Reshaping a minibinder against a glutathione S-transferase

A phenylalanine sits in a loop of this glutathione S-transferase from Rhodospirillales, its aromatic ring flanked by charged and polar residues. The binder set against it is a 65-residue miniprotein with three helices. Every structure and binding effect described here is calculated, not measured.

Target sequence: MRRALIYHICRQDEWIKARAAGIYNGSSQDINDGFIHFSTAKLIIESAAKHRFGQDNLALIEVNSEDLGDKLKWEISRNNVEFPHLYDALKINLVIRDYNLKLGSDGTHVFPRHWNLG

Starting binder: DEEDEEDELYEVLKAVFKGMTEEEKEVVRRMIREMRDKGVSNYRILLAVLEFYNTVVLPARAARR

Predicted starting complex, target first:
Amino acid sequence: MRRALIYHICRQDEWIKARAAGIYNGSSQDINDGFIHFSTAKLIIESAAKHRFGQDNLALIEVNSEDLGDKLKWEISRNNVEFPHLYDALKINLVIRDYNLKLGSDGTHVFPRHWNLG
Amino acid sequence: DEEDEEDELYEVLKAVFKGMTEEEKEVVRRMIREMRDKGVSNYRILLAVLEFYNTVVLPARAARR
Repeated sequence: MRRALIYHICRQDEWIKARAAGIYNGSSQDINDGFIHFSTAKLIIESAAKHRFGQDNLALIEVNSEDLGDKLKWEISRNNVEFPHLYDALKINLVIRDYNLKLGSDGTHVFPRHWNLG
Repeated sequence: DEEDEEDELYEVLKAVFKGMTEEEKEVVRRMIREMRDKGVSNYRILLAVLEFYNTVVLPARAARR
């Protein structure tokens, strides 16, 4: 199952604060929803285009889902697609890598090619 | 159908944004950033961009004819 690596997008200012604190509690939307939203390698580019359209100053974060324990739940949306939701804060030392996700001229984002996303 | 409506809205706005002038794009980028900073949901941001297109961009193009 290709579910090991999962991805989250947040604002750079939120991410800078989280790295300094050692823990990330989620974006403002994640806090309102009660869990941190992640996506898969296959779906993260499309998810960003739809849910972050036109937004600049974003960070892309990569985590191994197997490191998150039983607080990570794979929950089905209405279109029959599972998404990983973390019902806990994310410890920064579990982050494999992050990336400055730049906004392209068409309102979508430029992803790092060597991460094999999409 | 609410998710389908957001998907359709996004597809329309992607095409619309590409066709804007650089000045219009800068207005939209500023509008999106300001609304995001105020905590406006993505769906409402996309609706506001469509409204800007329909009420500002399209009339400006018609006036140039």

The ring is the target's F53, and the binder meets it with Y10 and F17 from helix 1 and L46 from helix 3. Nearby, binder D7 forms a salt bridge with the target's K50, while R33, R36 and D37 on helix 2 pair with the target's D56 and R11. Each round makes substitutions in the baseline, the best binder so far, and is judged against it.

The first round combines D7→E and Y10→F. D7 pairs with the target's K50, and Y10 rests against its A49, K50 and F53. In this variant, the binder's predicted hold on the target is weaker. Both new residues keep the old contacts, and binder L13 settles against the target's F53, so the contacts do not explain the loss. The baseline stays.

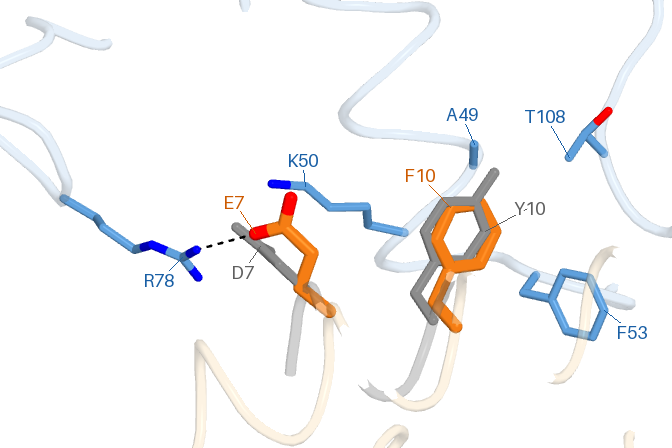
Y10→F and D7→E near the target's A49, K50 and F53, with old side chains in gray, new ones in orange and target residues in blue. These views use one predicted model apiece and draw its polar contacts as dashes; the discussion ignores those that don't recur across predictions.

Round two makes E6→A, D7→Y, R36→M and D37→Q. E6 grazes the target's K50 and H51, D7 pairs with K50, R36 binds D56 and lies against R11 and Q55, and D37 pairs with R11. For this variant, the computed affinity declines sharply. No reliable bound arrangement emerges, and the variant is dropped. Removing several salt bridges at once probably leaves the target's charges without partners.

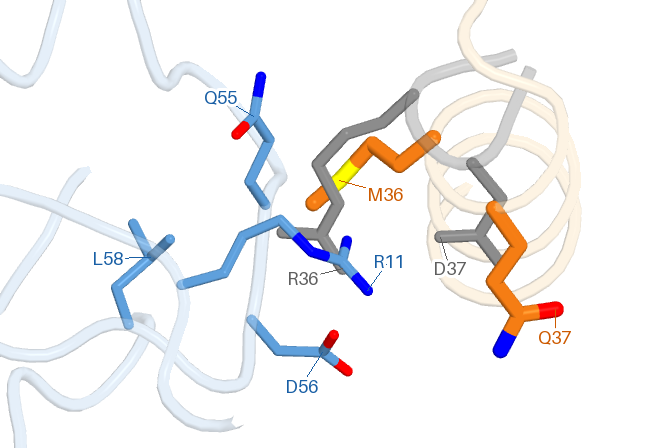
R36→M and D37→Q beside the target's R11, Q55 and D56.

Round three pairs Y10→F with F17→W. Y10 lies against the target's A49, K50 and F53, and F17 against F53, D106 and G107. If the binder takes on both, its engagement is expected to be impaired. Its placement becomes uncertain, and neither is kept. Tryptophan's double ring may be too large for the space between the target's loops.

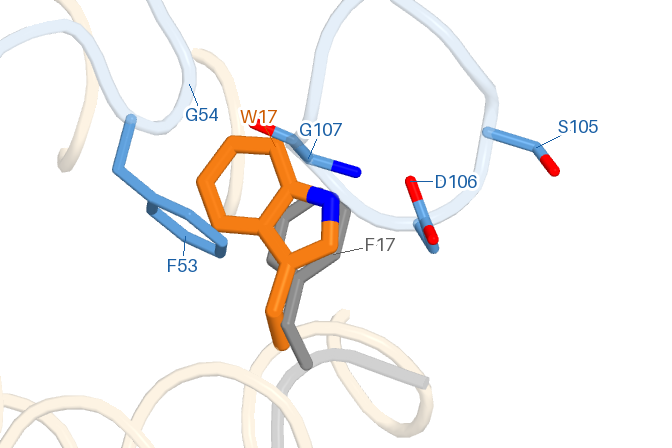
F17→W among the target's F53, D106 and G107.

Round four brings E6→K, L13→V, F17→Y and L46→M. E6 skims the target's K50 and H51, L13 just reaches F53, and F17 and L46 both press on that ring. Together they make predicted binding essentially no different. V13 now meets the target's F53 and Y17 adds S105, while K6 and M46 have no lasting contact. Binder R29 gains a salt bridge to the target's D56, but Y10 leaves K50. Gains and losses may cancel, and the baseline stands.

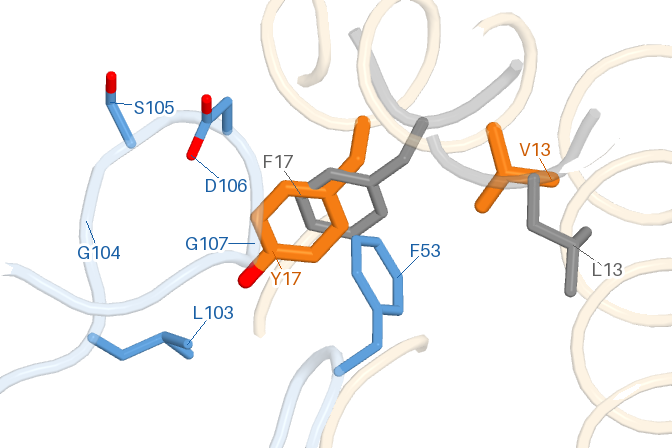
F17→Y and L13→V by the target's F53, S105, D106 and G107.

Round five makes L13→A, R29→S, N42→D and L46→F. L13 and R29 only brush the target's F53 and S105, respectively. N42 hydrogen-bonds to the backbone of its K50 and leans on H51, and L46 touches F53. Under these substitutions, modelled binding is better, and all four enter the baseline. A13 sits against the target's F53, S29 hydrogen-bonds to the G54 backbone, D42 hydrogen-bonds to H51, and F46 covers both K50 and F53. Binder E6 also gains a salt bridge to K50. Smaller residues at 13 and 29 may let the helices approach while F46 fills more space, though no single substitution can be credited.

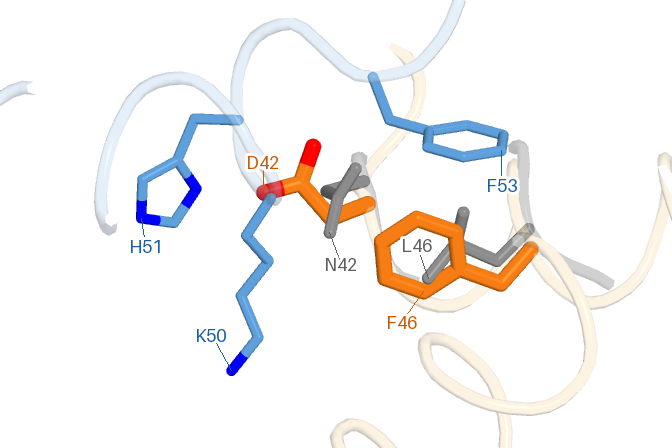
N42→D and L46→F at the target's K50, H51 and F53, with the old binder laid onto the new pose.

Round six tries E6→D and K25→T. E6 pairs with the target's K50, and K25 hydrogen-bonds to the backbone of its S105. The predicted verdict is strongly destabilizing for binding. The variant finds no dependable pose and is set aside. Both replacements are shorter and may fall short of their partners, even though aspartate keeps the charge.

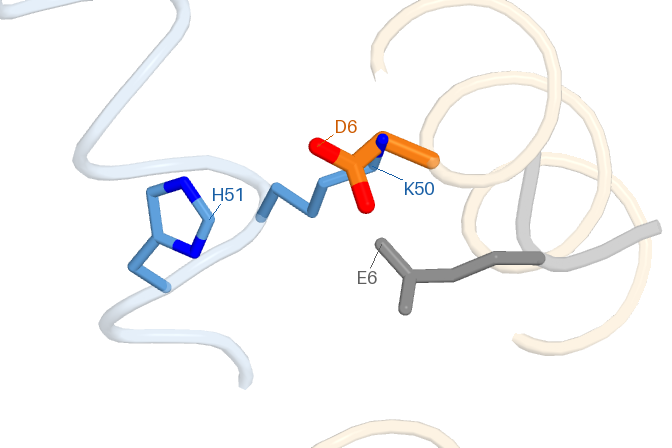
E6→D near the target's K50 and H51, with the variant laid onto the earlier pose.

Round seven introduces K14→E and I32→E. K14 lies along the target's F53 and T108, and I32 against F53 and G54. In this variant, the computed hold is much weaker. The binder cannot be placed with confidence, and the baseline remains. Acids plausibly suit this patch poorly, since one replaces a nonpolar neighbor of the ring and the other sits near the target's negative D106.

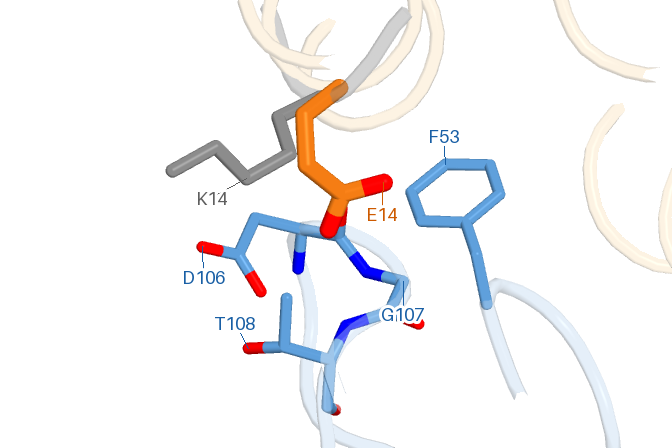
K14→E by the target's F53, D106 and T108, with the variant laid onto the earlier pose.

Round eight remodels helix 1 with Y10→F, A13→V, F17→I and K18→L. The first three positions all touch the target's F53, F17 also spans S105 to G107, and K18 rests on D106. For this combination, predicted affinity falls steeply. No trustworthy complex forms, so nothing carries forward. Isoleucine may not replace a flat ring at 17, and leucine removes a positive charge beside the target's aspartate.

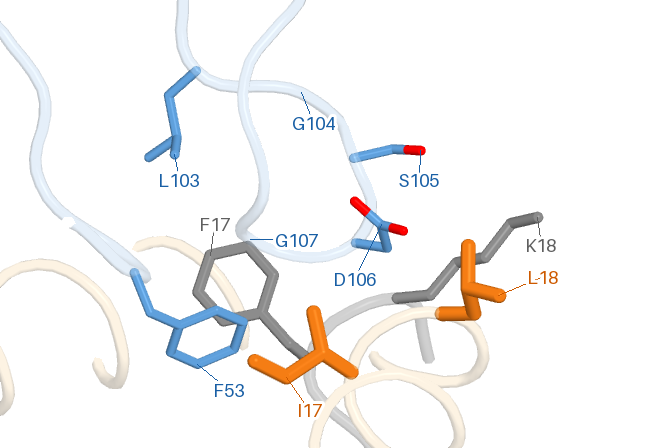
F17→I and K18→L near the target's F53, S105 and D106.

Round nine makes K14→R and R61→I. K14 contacts the target's F53 and T108, while R61, on helix 3, has no lasting target contact. With both, engagement is expected to be enhanced, and the pair joins the baseline. R14 keeps lysine's contacts and adds a salt bridge to the target's D106, while I61 stays off the interface. Arginine's longer reach is the likeliest explanation, and it fits the poor result with glutamate here, although I61 could contribute indirectly.

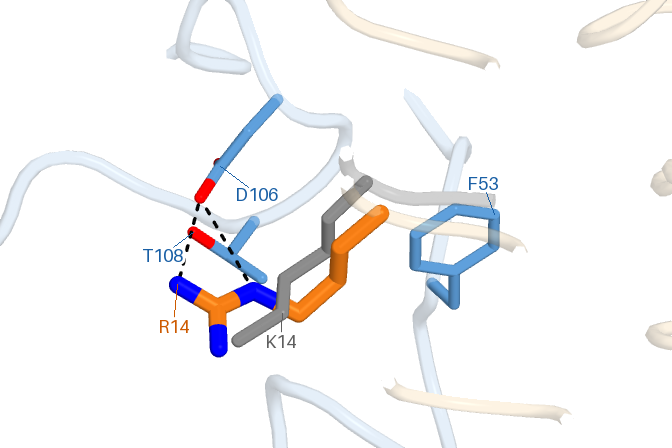
K14→R with the target's F53, D106 and T108.

Round ten pairs Y10→W with K25→G. Y10 sits against the target's A49, K50 and F53, and K25 bonds to its S105 backbone. These substitutions make modelled binding far weaker. The pose is unresolved, and both are discarded. Tryptophan may crowd its site, while glycine removes the hydrogen-bonding side chain and tends to loosen a helix.

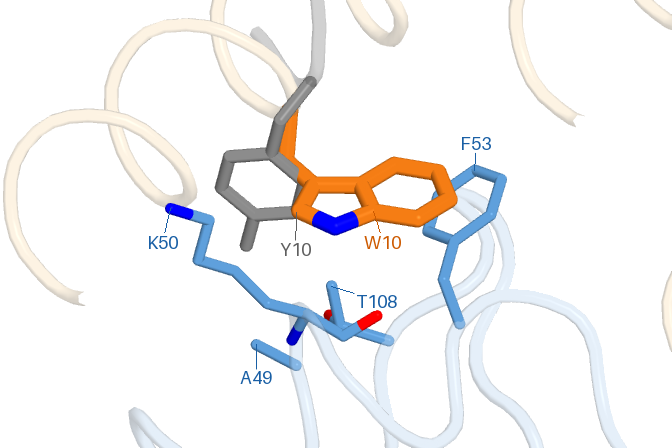
Y10→W by the target's A49, K50 and F53, with the variant laid onto the earlier pose.

Round eleven brings S29→T, R33→H, D42→E and F46→V. S29 and R33 make hydrogen bonds along the target's G54 to D56, D42 bonds to H51, and F46 covers K50 and F53. Under this set, predicted binding is much worse. No settled complex appears, and the baseline holds. Hydrogen bonds depend on length and angle, so even similar replacements may break them, and valine covers much less surface than phenylalanine.

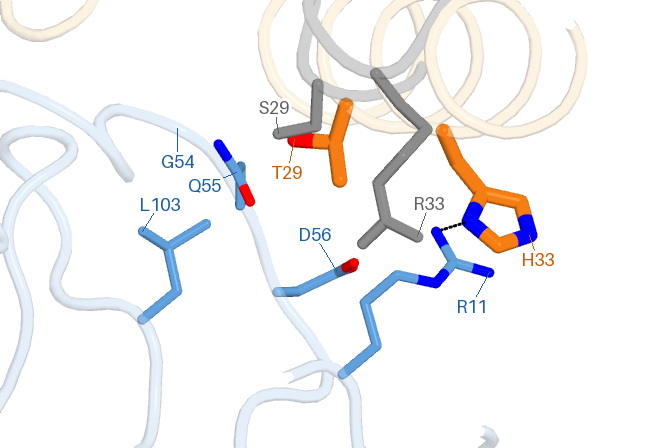
R33→H and S29→T near the target's R11, G54, Q55 and D56.

Round twelve makes I32→N, R33→Q, F46→D and V49→L. I32 and F46 press on the target's F53, V49 grazes it, and R33 bonds to Q55 and the D56 backbone. The computed effect is heavily destabilizing for binding. The variant lacks a credible pose and is not kept. Polar side chains at 32 and 46 probably strip the ring of its nonpolar cover.

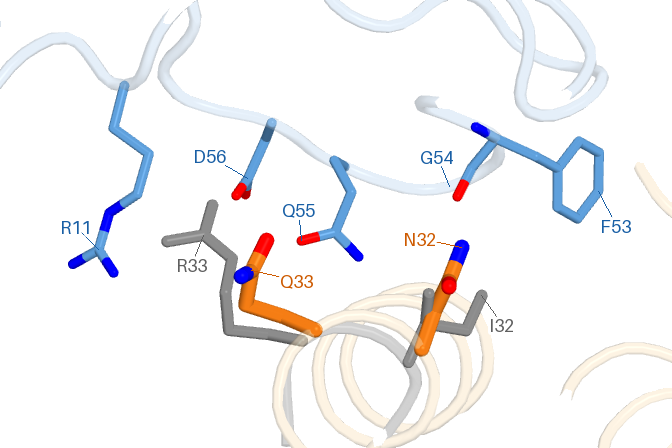
R33→Q and I32→N by the target's F53, Q55 and D56, with the variant laid onto the earlier pose.

Round thirteen combines Y10→F and V49→T. Y10 touches the target's A49, K50 and F53, and V49 only skims F53. In this variant, the predicted hold is stronger, and it becomes the baseline. F10 retains tyrosine's contacts and adds the target's T108, while T49 settles on F53. Losing the hydroxyl may allow a closer fit, but Y10→F also appears in three poorer variants, so any benefit seems to depend on its surroundings, or the gain may come from T49.

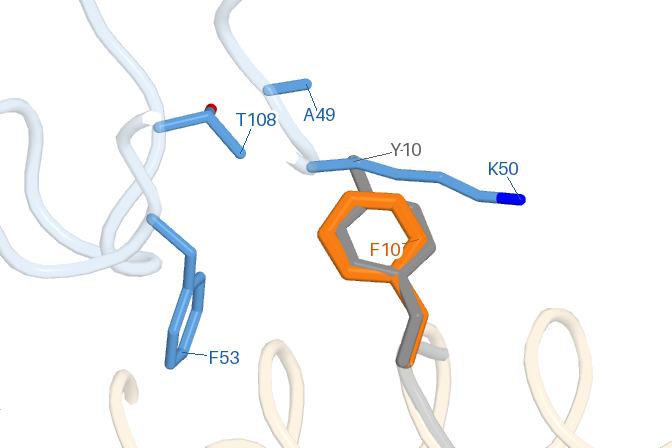
Y10→F among the target's A49, K50, F53 and T108.

Round fourteen tries E3→R, D7→Y, S29→A and D37→Y. E3 brushes the target's N79, D7 and D37 pair with K50 and R11, and S29 bonds to G54 and Q55. For this variant, modelled affinity drops greatly. Its position on the target is in doubt, and it is left behind. As in round two, the acids at 7 and 37 are gone, and alanine also lacks serine's hydroxyl, so lost polar contacts are a plausible cause.

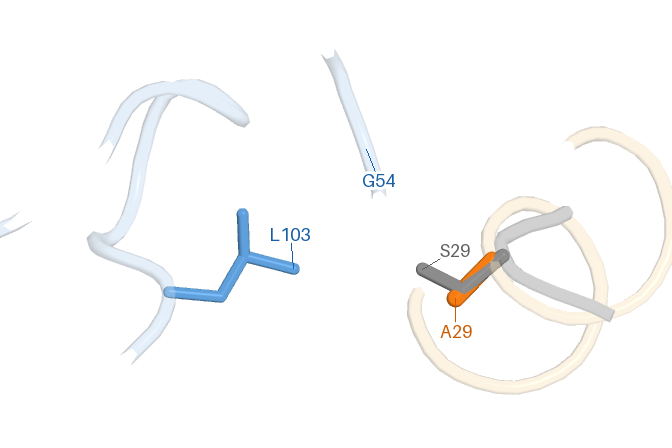
S29→A near the target's G54 and L103, with the variant laid onto the earlier pose.

Round fifteen pairs F17→W with R30→K. F17 now nestles among the target's F53, L103 and S105 to G107, while R30 makes no consistent contact. If the binder adopts both, its engagement is predicted to be severely impaired. There is no convincing pose, and the baseline stays. The mild change at 30 leaves tryptophan's bulk as the main suspect.

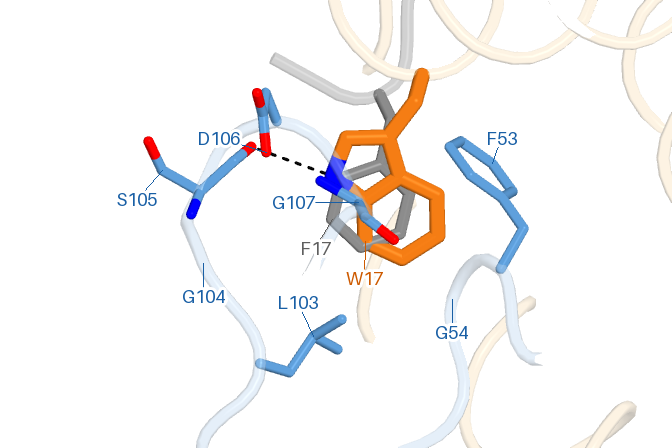
F17→W with the target's F53 and L103 to G107.

Round sixteen makes F17→W and K25→R. Both original residues touch the target's loop around S105, F17 with its ring and K25 through a hydrogen bond. The pair makes computed binding much weaker. Placement is again unreliable, and neither is retained. Two larger side chains may crowd the same loop.

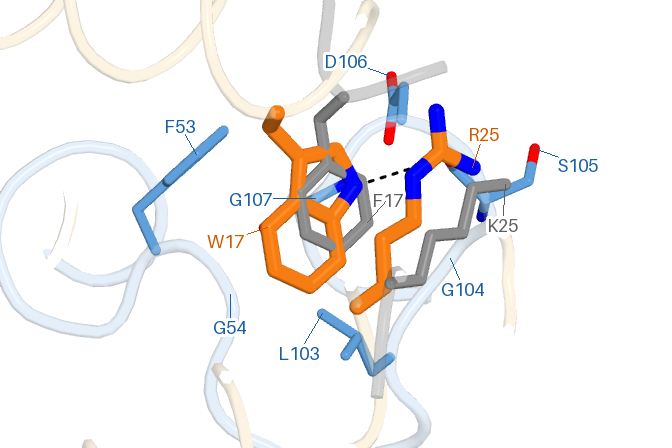
F17→W and K25→R near the target's F53 and L103 to G107.

Round seventeen introduces M31→F on helix 2 and V57→I on helix 3, where neither original residue keeps contact with the target. Under these substitutions, predicted binding is far worse, and they are rejected. The new residues also stay off the interface, yet binder F10 loses the target's T108, and F17 and K18 lose S105. The extra bulk may shift the binder's helices against one another.

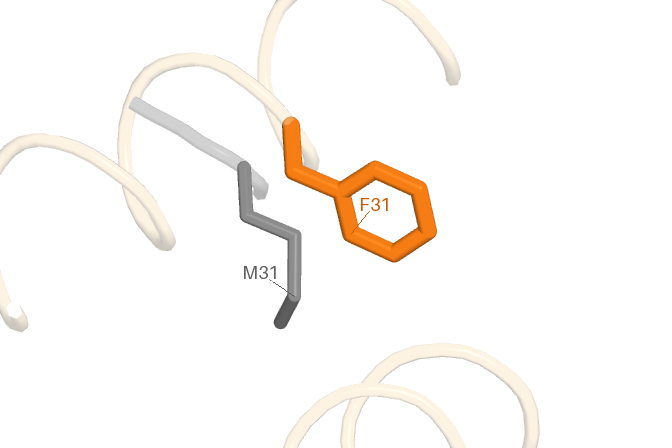
M31→F, with no target residue close enough to be drawn.

Round eighteen combines D4→E and F17→W. D4 has no stable target contact, and F17 lies between the target's F53 and its L103 to G107 loop. The modelled result is strongly destabilizing for binding. No firm pose emerges, and the baseline is unchanged. Every variant with W17 fares worse, whatever accompanies it, which suggests the ring is too big.

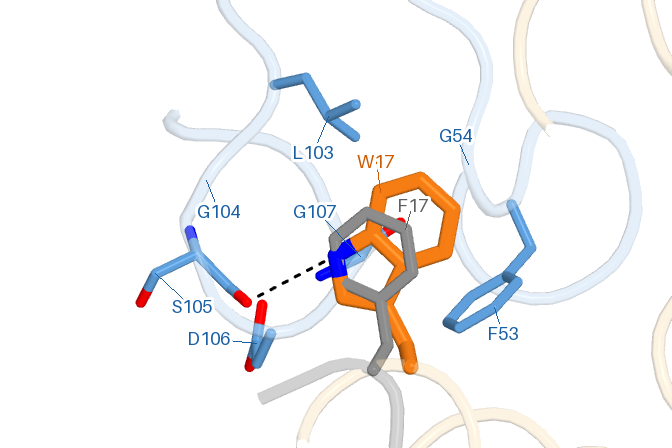
F17→W beside the target's F53, S105, D106 and G107.

The best design is the one from round thirteen, carrying Y10→F, L13→A, K14→R, R29→S, N42→D, L46→F, V49→T and R61→I. It is predicted to bind far better than the starting binder, with a confidently modelled interface.

Final binder: DEEDEEDELFEVARAVFKGMTEEEKEVVSRMIREMRDKGVSDYRIFLATLEFYNTVVLPAIAARR

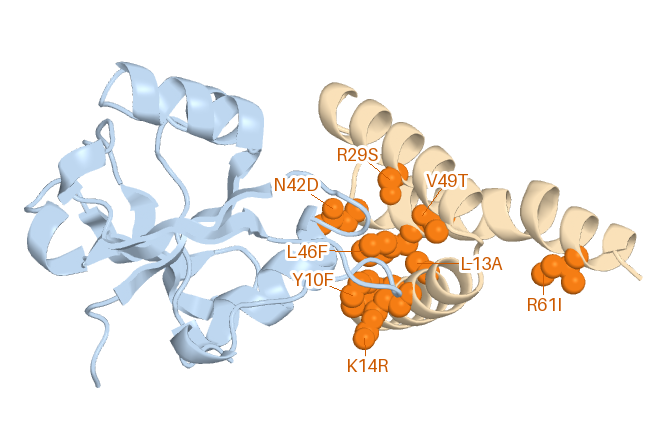
The final complex, with the target in pale blue, the binder in pale orange and side chains that differ from the start as orange spheres.

The predictions favor a close, mostly nonpolar cover for the target's F53, supplied by binder F10, F17, I32 and F46, with the smaller A13 and T49 alongside. Single aromatic rings appear to suit positions 10, 17 and 46. Around this center, they favor complementary charges: E6 and D7 for the target's K50, R14 for its D106, R33 for its D56 and D37 for its R11. Hydrogen bonds complete the rim, from binder D42 to the target's H51, K25 to the S105 backbone, S29 to the G54 backbone and R36 to the backbone at K50, H51 and F53.

The predictions disfavor tryptophan at 10 or 17, polar or acidic residues at 32 and 46, an acid at 14, replacement of K25 and loss of the rim's salt bridges. Added bulk away from the interface also deserves caution. Because every substitution is tested in company, these preferences are inferred from combinations.